The target is a WXG100 family type VII secretion target from Mycobacteroides abscessus: MTVTDHLKIRPEEVFRAATAAGDHSQTIAGYLNSIDREVYDLLATWKGESATAYSSAWDDLVEILRKMADDLDSLGFRVSDATGQLIQASSSLT

The starting design is a 63-residue minibinder: MIRFEFIHLNIRAFVRAQKSGDGKKMKKAKKNLKKAIDELKKNDGDADKKIVKLAEKLIKAGD

Modelled complex:
Amino acid sequence: MTVTDHLKIRPEEVFRAATAAGDHSQTIAGYLNSIDREVYDLLATWKGESATAYSSAWDDLVEILRKMADDLDSLGFRVSDATGQLIQASSSLT
Amino acid sequence: MIRFEFIHLNIRAFVRAQKSGDGKKMKKAKKNLKKAIDELKKNDGDADKKIVKLAEKLIKAGD
Repeated sequence: MTVTDHLKIRPEEVFRAATAAGDHSQTIAGYLNSIDREVYDLLATWKGESATAYSSAWDDLVEILRKMADDLDSLGFRVSDATGQLIQASSSLT
Repeated sequence: MIRFEFIHLNIRAFVRAQKSGDGKKMKKAKKNLKKAIDELKKNDGDADKKIVKLAEKLIKAGD
């Protein structure tokens, strides 16, 4: 039994999954851009402490959501890189 | 990943409802966003927990 038999890696499927993660990241970024415009429009006429609280809540939330989208994109690249390294290491054992 | 797209869709609907000033749309959007938050609560991830907390804060700020 070899290391490759144990791992059951399908590189083309892994690389497609990494591409799909990037596509999800772009979809999320598109949603966030759309929502940001809608919040801006809302706050153009809505003023006062409740509007300030809403703006602050959105700023905190969008920061986390954008980081999540960036992390998803980075994860796709890291998975592709790690898969390539693992395949190369498996080949070197022969 | 789908759960994160789901929460984003519902946040957008919530913000759009707030912008519309329509109380019926706001009540429905709030209910749907709370359902999306509940789906995230089923997960133990740090990102899920942070999003839940901040989305609930957004709902309260919209009251």

The site lies along target helices, with a hydrophobic stripe that includes I28, I35, Y54, W58, L61, L65 and M68, bordered by charged residues such as E38, D60 and K67. The binder meets it with its first and third helices. All structures and outcomes here come from a predictive model, and real binding may differ. Each trial is compared with the reference, the best design so far.

Binder R16 forms a salt bridge with target E38, and binder A61 rests on target A53 and Y54. What do R16K and A61D do?

Prediction: Computed binding goes down sharply, and the binder cannot be placed reliably. Lysine keeps the charge but shortens the reach, while aspartate may be costly to bury against a nonpolar patch.

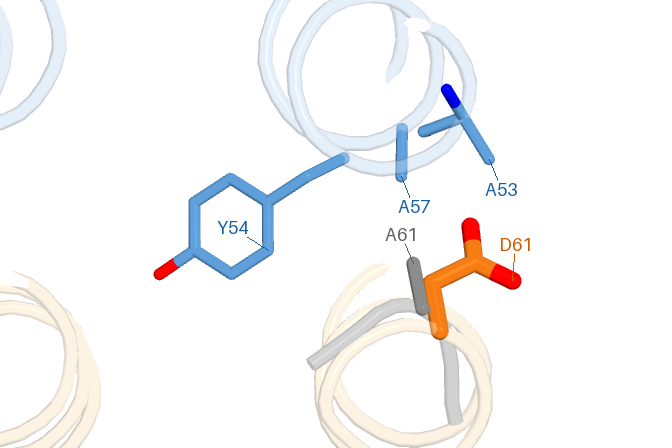
A61D overlaid on the reference pose, with the old side chain gray, the new one orange and target A53, Y54 and A57 blue. In every panel, a dashed line is a polar contact in that particular model; the discussion ignores those that don't recur across predictions.

What about F4L and Q18M, where binder F4 touches target M68 and binder Q18 meets target L42, W46 and Y54?

Prediction: Affinity is predicted to be far lower, with no dependable pose. Losing the glutamine amide beside two aromatic rings may matter, though the substitutions are not tested separately.

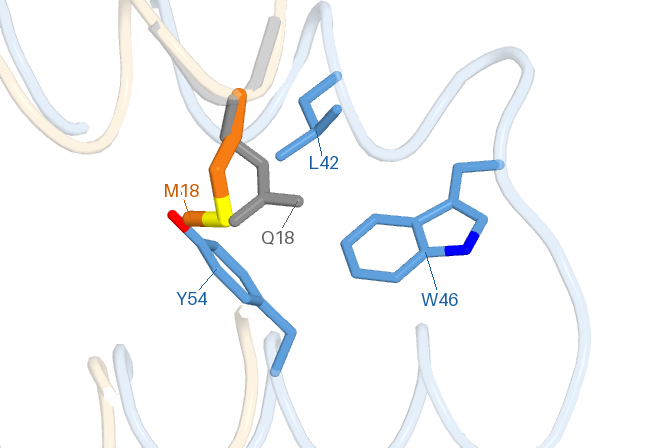
Q18M overlaid on the reference pose, near target L42, W46 and Y54.

Suppose F4L comes with M1Q instead, replacing a loop methionine that lies against target H24 and L72?

Prediction: Computed binding is about unchanged, so the reference stays. Binder Q1 only grazes target L72, while binder L4 reaches target I28 and M68. Leucine seems tolerable here, which casts suspicion on Q18M in the previous trial.

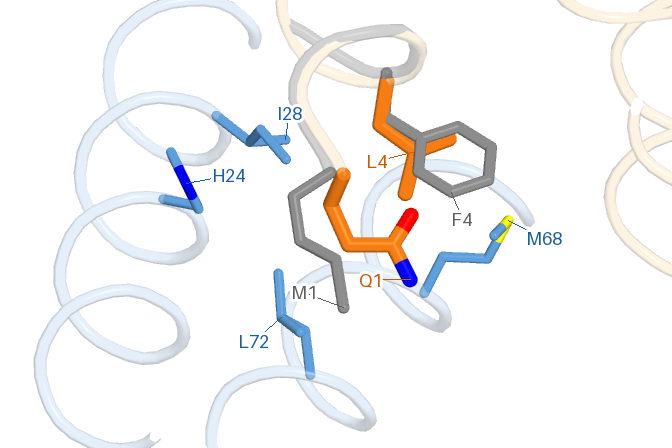
F4L and M1Q with target H24, I28, M68 and L72.

Binder V15 sits among target I35, E38 and V39, and binder I51 touches target L65. How do V15I and I51L fare?

Prediction: Computed binding drops steeply, and the pose is uncertain. Both substitutions preserve hydrophobicity, so size or branching may be the problem.

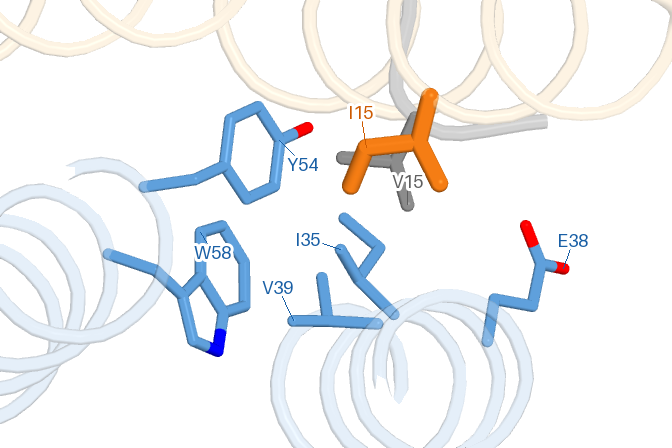
V15I with target I35, E38, V39, Y54 and W58.

Binder E5 hydrogen-bonds to target H24 and touches T27, while binder R12 lies along target Y31 and I35. What follows from E5A and R12I?

Prediction: The predicted affinity is lower, and no clear arrangement emerges. Alanine cannot make that side-chain hydrogen bond, and isoleucine lacks arginine's reach; either could contribute.

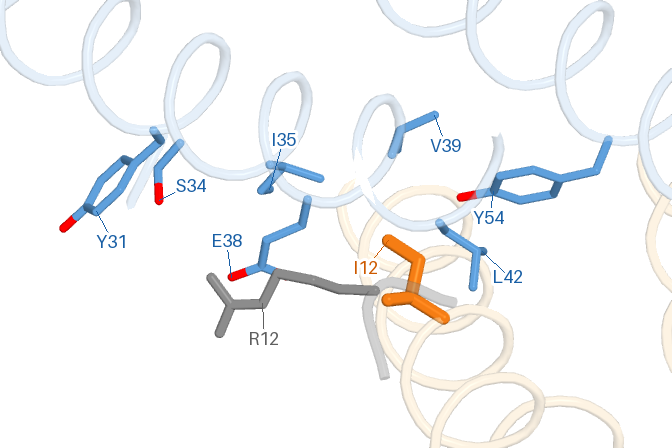
R12I with nearby target residues, including Y31, S34 and I35.

And R12V, at that same spot, together with K57E, where the lysine touches target A57 and pairs with target D60?

Prediction: Computed binding goes far down, without a trustworthy pose. Glutamate would face a like charge, a plausible penalty, although the shorter valine may share the blame.

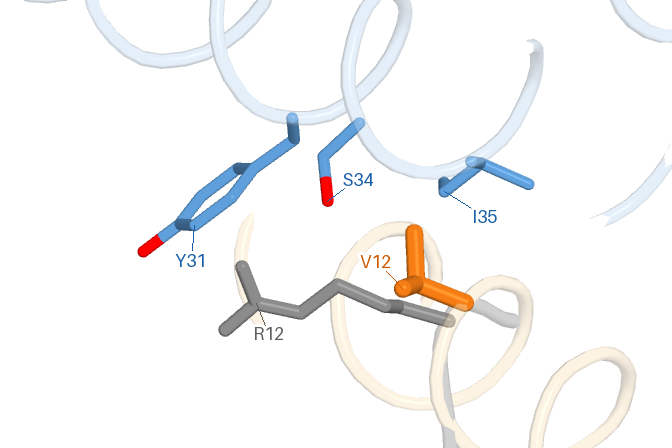
R12V overlaid on the reference pose, near target Y31, S34 and I35.

What happens with M1R, beside target H24 and L72, and A61S, beside target A53 and Y54?

Prediction: This pair has much lower predicted affinity. Both substitutions add polarity at packing positions, but the model offers no reliable contacts to explain so large a loss.

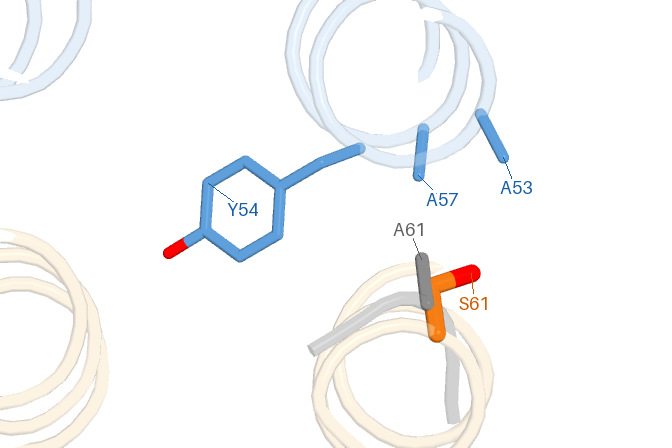
A61S overlaid on the reference pose, near target A53, Y54 and A57.

Binder K19 forms salt bridges with target E38 and D41. What if K19H accompanies A61M, at the target's A53 and Y54 patch?

Prediction: Computed binding falls a long way, leaving the placement unresolved. Mostly neutral histidine would weaken the charge pairing, and methionine may be too bulky for alanine's space.

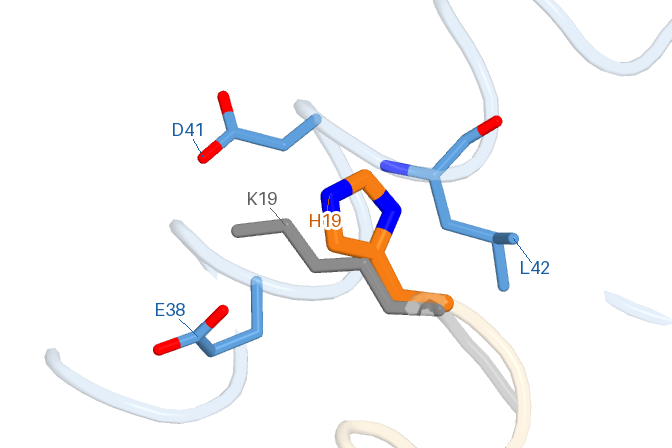
K19H overlaid on the reference pose, near target E38, D41 and L42.

Binder L9 leans on target Y31, and binder I51 on target L65. How does the design respond to L9V and I51W?

Prediction: Its predicted affinity is far lower, and its pose is doubtful. Tryptophan may crowd the interface, while valine is shorter than leucine and less suited to a helix.

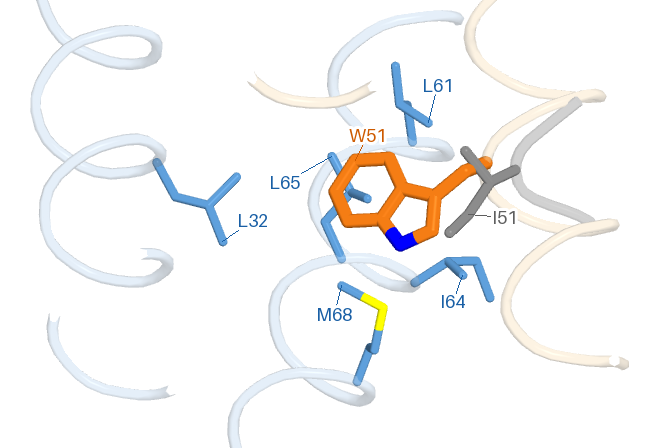
I51W overlaid on the reference pose, near target L32, L61, I64, L65 and M68.

What of E5Q, at the hydrogen bond to target H24, with Q18Y, next to target L42, W46 and Y54?

Prediction: There is a large fall in computed binding and no convincing complex. Tyrosine, like methionine earlier, may fit poorly in glutamine's place, though E5Q also removes a charge.

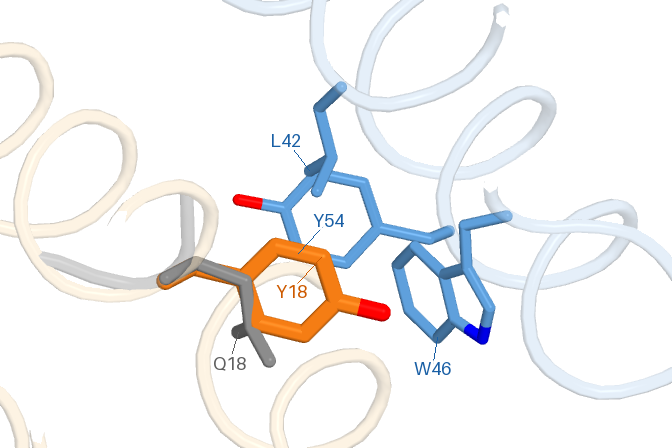
Q18Y overlaid on the reference pose, near target L42, W46 and Y54.

Binder H8 nestles among target I28, Y31, L32 and L65, and binder K50 touches target I64. What comes of H8Y and K50F?

Prediction: Computed binding goes down, and the new contacts are uncertain. Two large rings may be more than this region can accommodate.

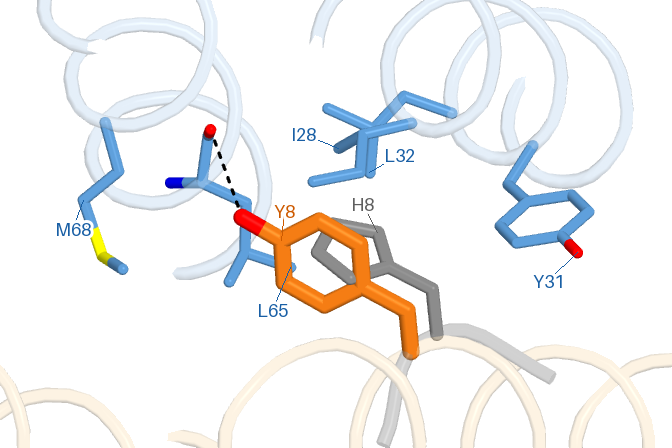
H8Y with target I28, Y31, L32, L65 and M68.

Binder V15 and R16 both contact target E38, the latter through a salt bridge. What is the effect of V15I with R16Q?

Prediction: The result is much lower predicted affinity, with no settled pose. Glutamine cannot keep the salt bridge, and isoleucine may crowd its neighbours.

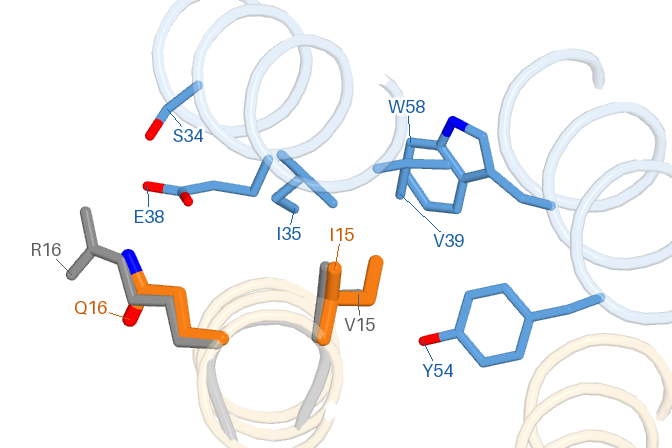
V15I and R16Q overlaid on the reference pose, near target I35, E38 and V39.

What if V15I is paired with L58I, whose leucine contacts target Y54, A57, W58 and L61?

Prediction: Computed binding again drops heavily, and the fit is unresolved. Every pairing with V15I has lost ground, suggesting limited room, although moving the branch point at binder position 58 could also hurt.

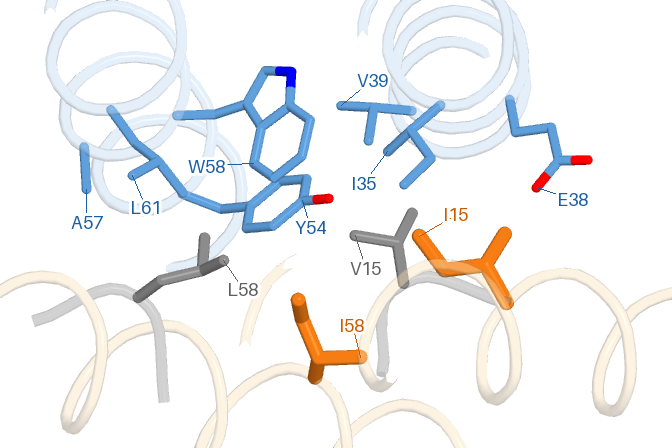
V15I and L58I with target I35, V39, Y54, W58 and L61.

How does H8Y, among target I28, Y31, L32 and L65, do alongside I51A, whose isoleucine also touches target L65?

Prediction: Computed binding goes up, and both substitutions enter the reference. Binder Y8 contacts target I28, L32 and L65 and hydrogen-bonds to the backbone of that L65. Binder A51 only brushes the target, binder I11 gains target W58, and the salt bridge to target D60 disappears. Since H8Y fares poorly with K50F, its partner matters; the small alanine may leave room for the ring.

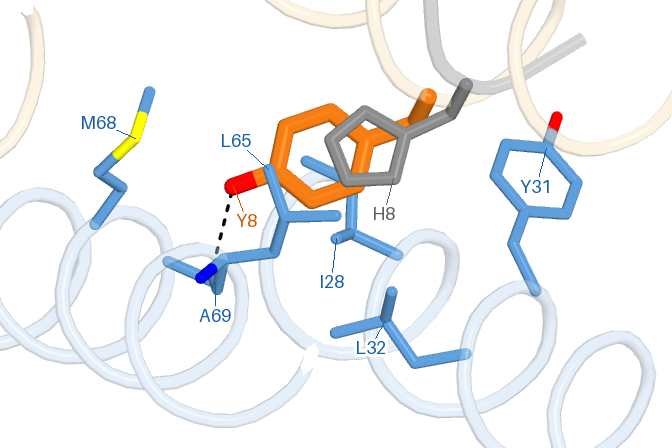
H8Y with target I28, Y31, L32, L65, M68 and A69.

In this reference, binder E5 hydrogen-bonds to target H24, and binder L58 lies on target Y54, A57 and W58. What do E5Q and L58I bring?

Prediction: They give far lower predicted affinity and no reliable pose. Each has appeared in another losing pair, so the glutamate's charge, the leucine's shape or both may matter.

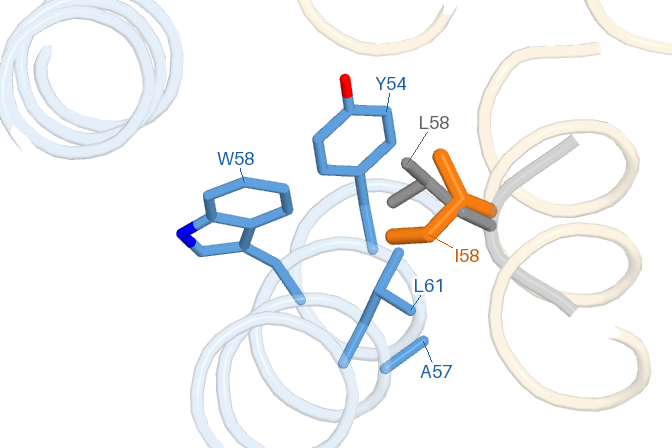
L58I with target Y54, A57, W58 and L61.

Binder Y8 bonds to the backbone of target L65, while binder A47 skims target I64 and M68. What happens with Y8V and A47D?

Prediction: The predicted affinity is higher, and both substitutions are carried forward. Binder V8 contacts target I28, Y31, L32 and L65, so hydrophobic packing appears sufficient without the hydrogen bond. Binder D47 settles against target I64 and M68 and forms a salt bridge with target K67, which may offset the like charge of nearby target D71. Neither substitution can be credited alone.

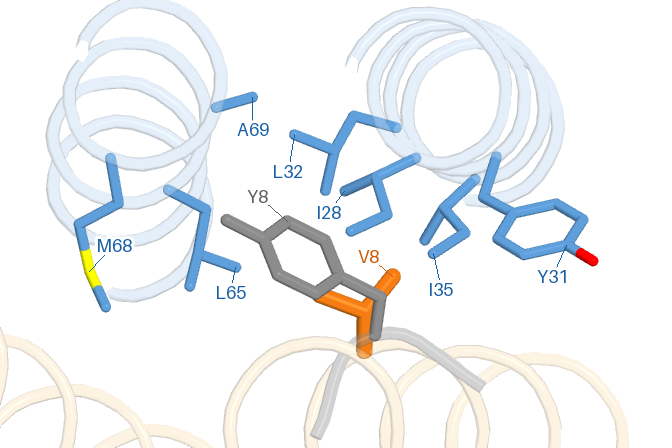
Y8V with target I28, Y31, L32 and L65.

Binder E5 now touches target I28 as well as bonding to target H24, and binder F14 rests on target Y54. How do E5W and F14L fare?

Prediction: Computed binding goes down greatly, and the reference stands. Binder W5 spreads over target H24, T27, I28 and Y31 but loses the hydrogen bond, while binder L14 makes no consistent target contact. Those losses may outweigh the added packing.

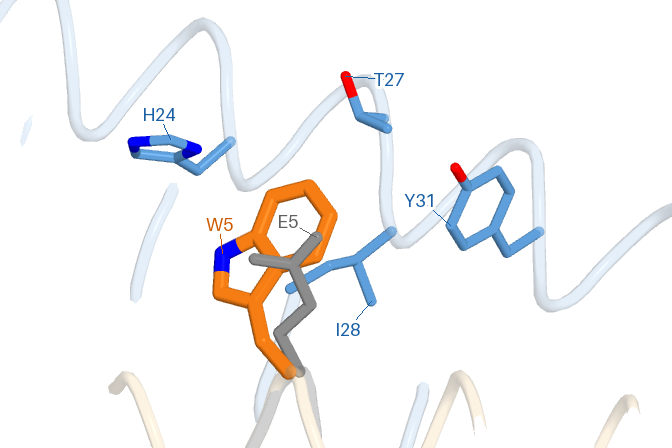
E5W with target H24, T27, I28 and Y31.

The best design overall carries H8V, A47D and I51A, with a confidently modelled interface and far higher predicted affinity than the start: MIRFEFIVLNIRAFVRAQKSGDGKKMKKAKKNLKKAIDELKKNDGDDDKKAVKLAEKLIKAGD

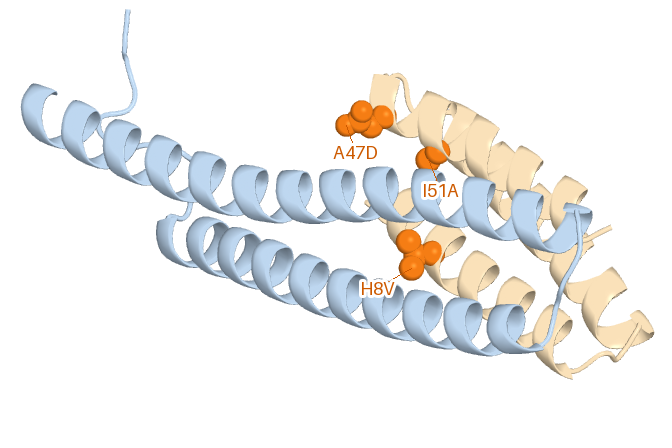
The final complex, with the target pale blue, the binder pale orange and side chains that differ from the start as orange spheres.

What does this target want from a binder?

The predictions favor hydrophobic side chains of well-matched size along the target's stripe: binder F4, V8, I11, F14 and V15 on the first helix, and L54 and L58 on the third, with small alanines at 51 and 61. Around them, they favor binder E5 hydrogen-bonding to target H24, binder Q18 beside target W46, and salt bridges from binder R16 and D47 to target E38 and K67, respectively.

Because substitutions come in pairs, the cautions are inferences. On the binder, the predictions argue against extra bulk at 15, 51 or 61, polarity at 61, altered branching at 58, short branched residues in place of R12, and replacing E5 or Q18.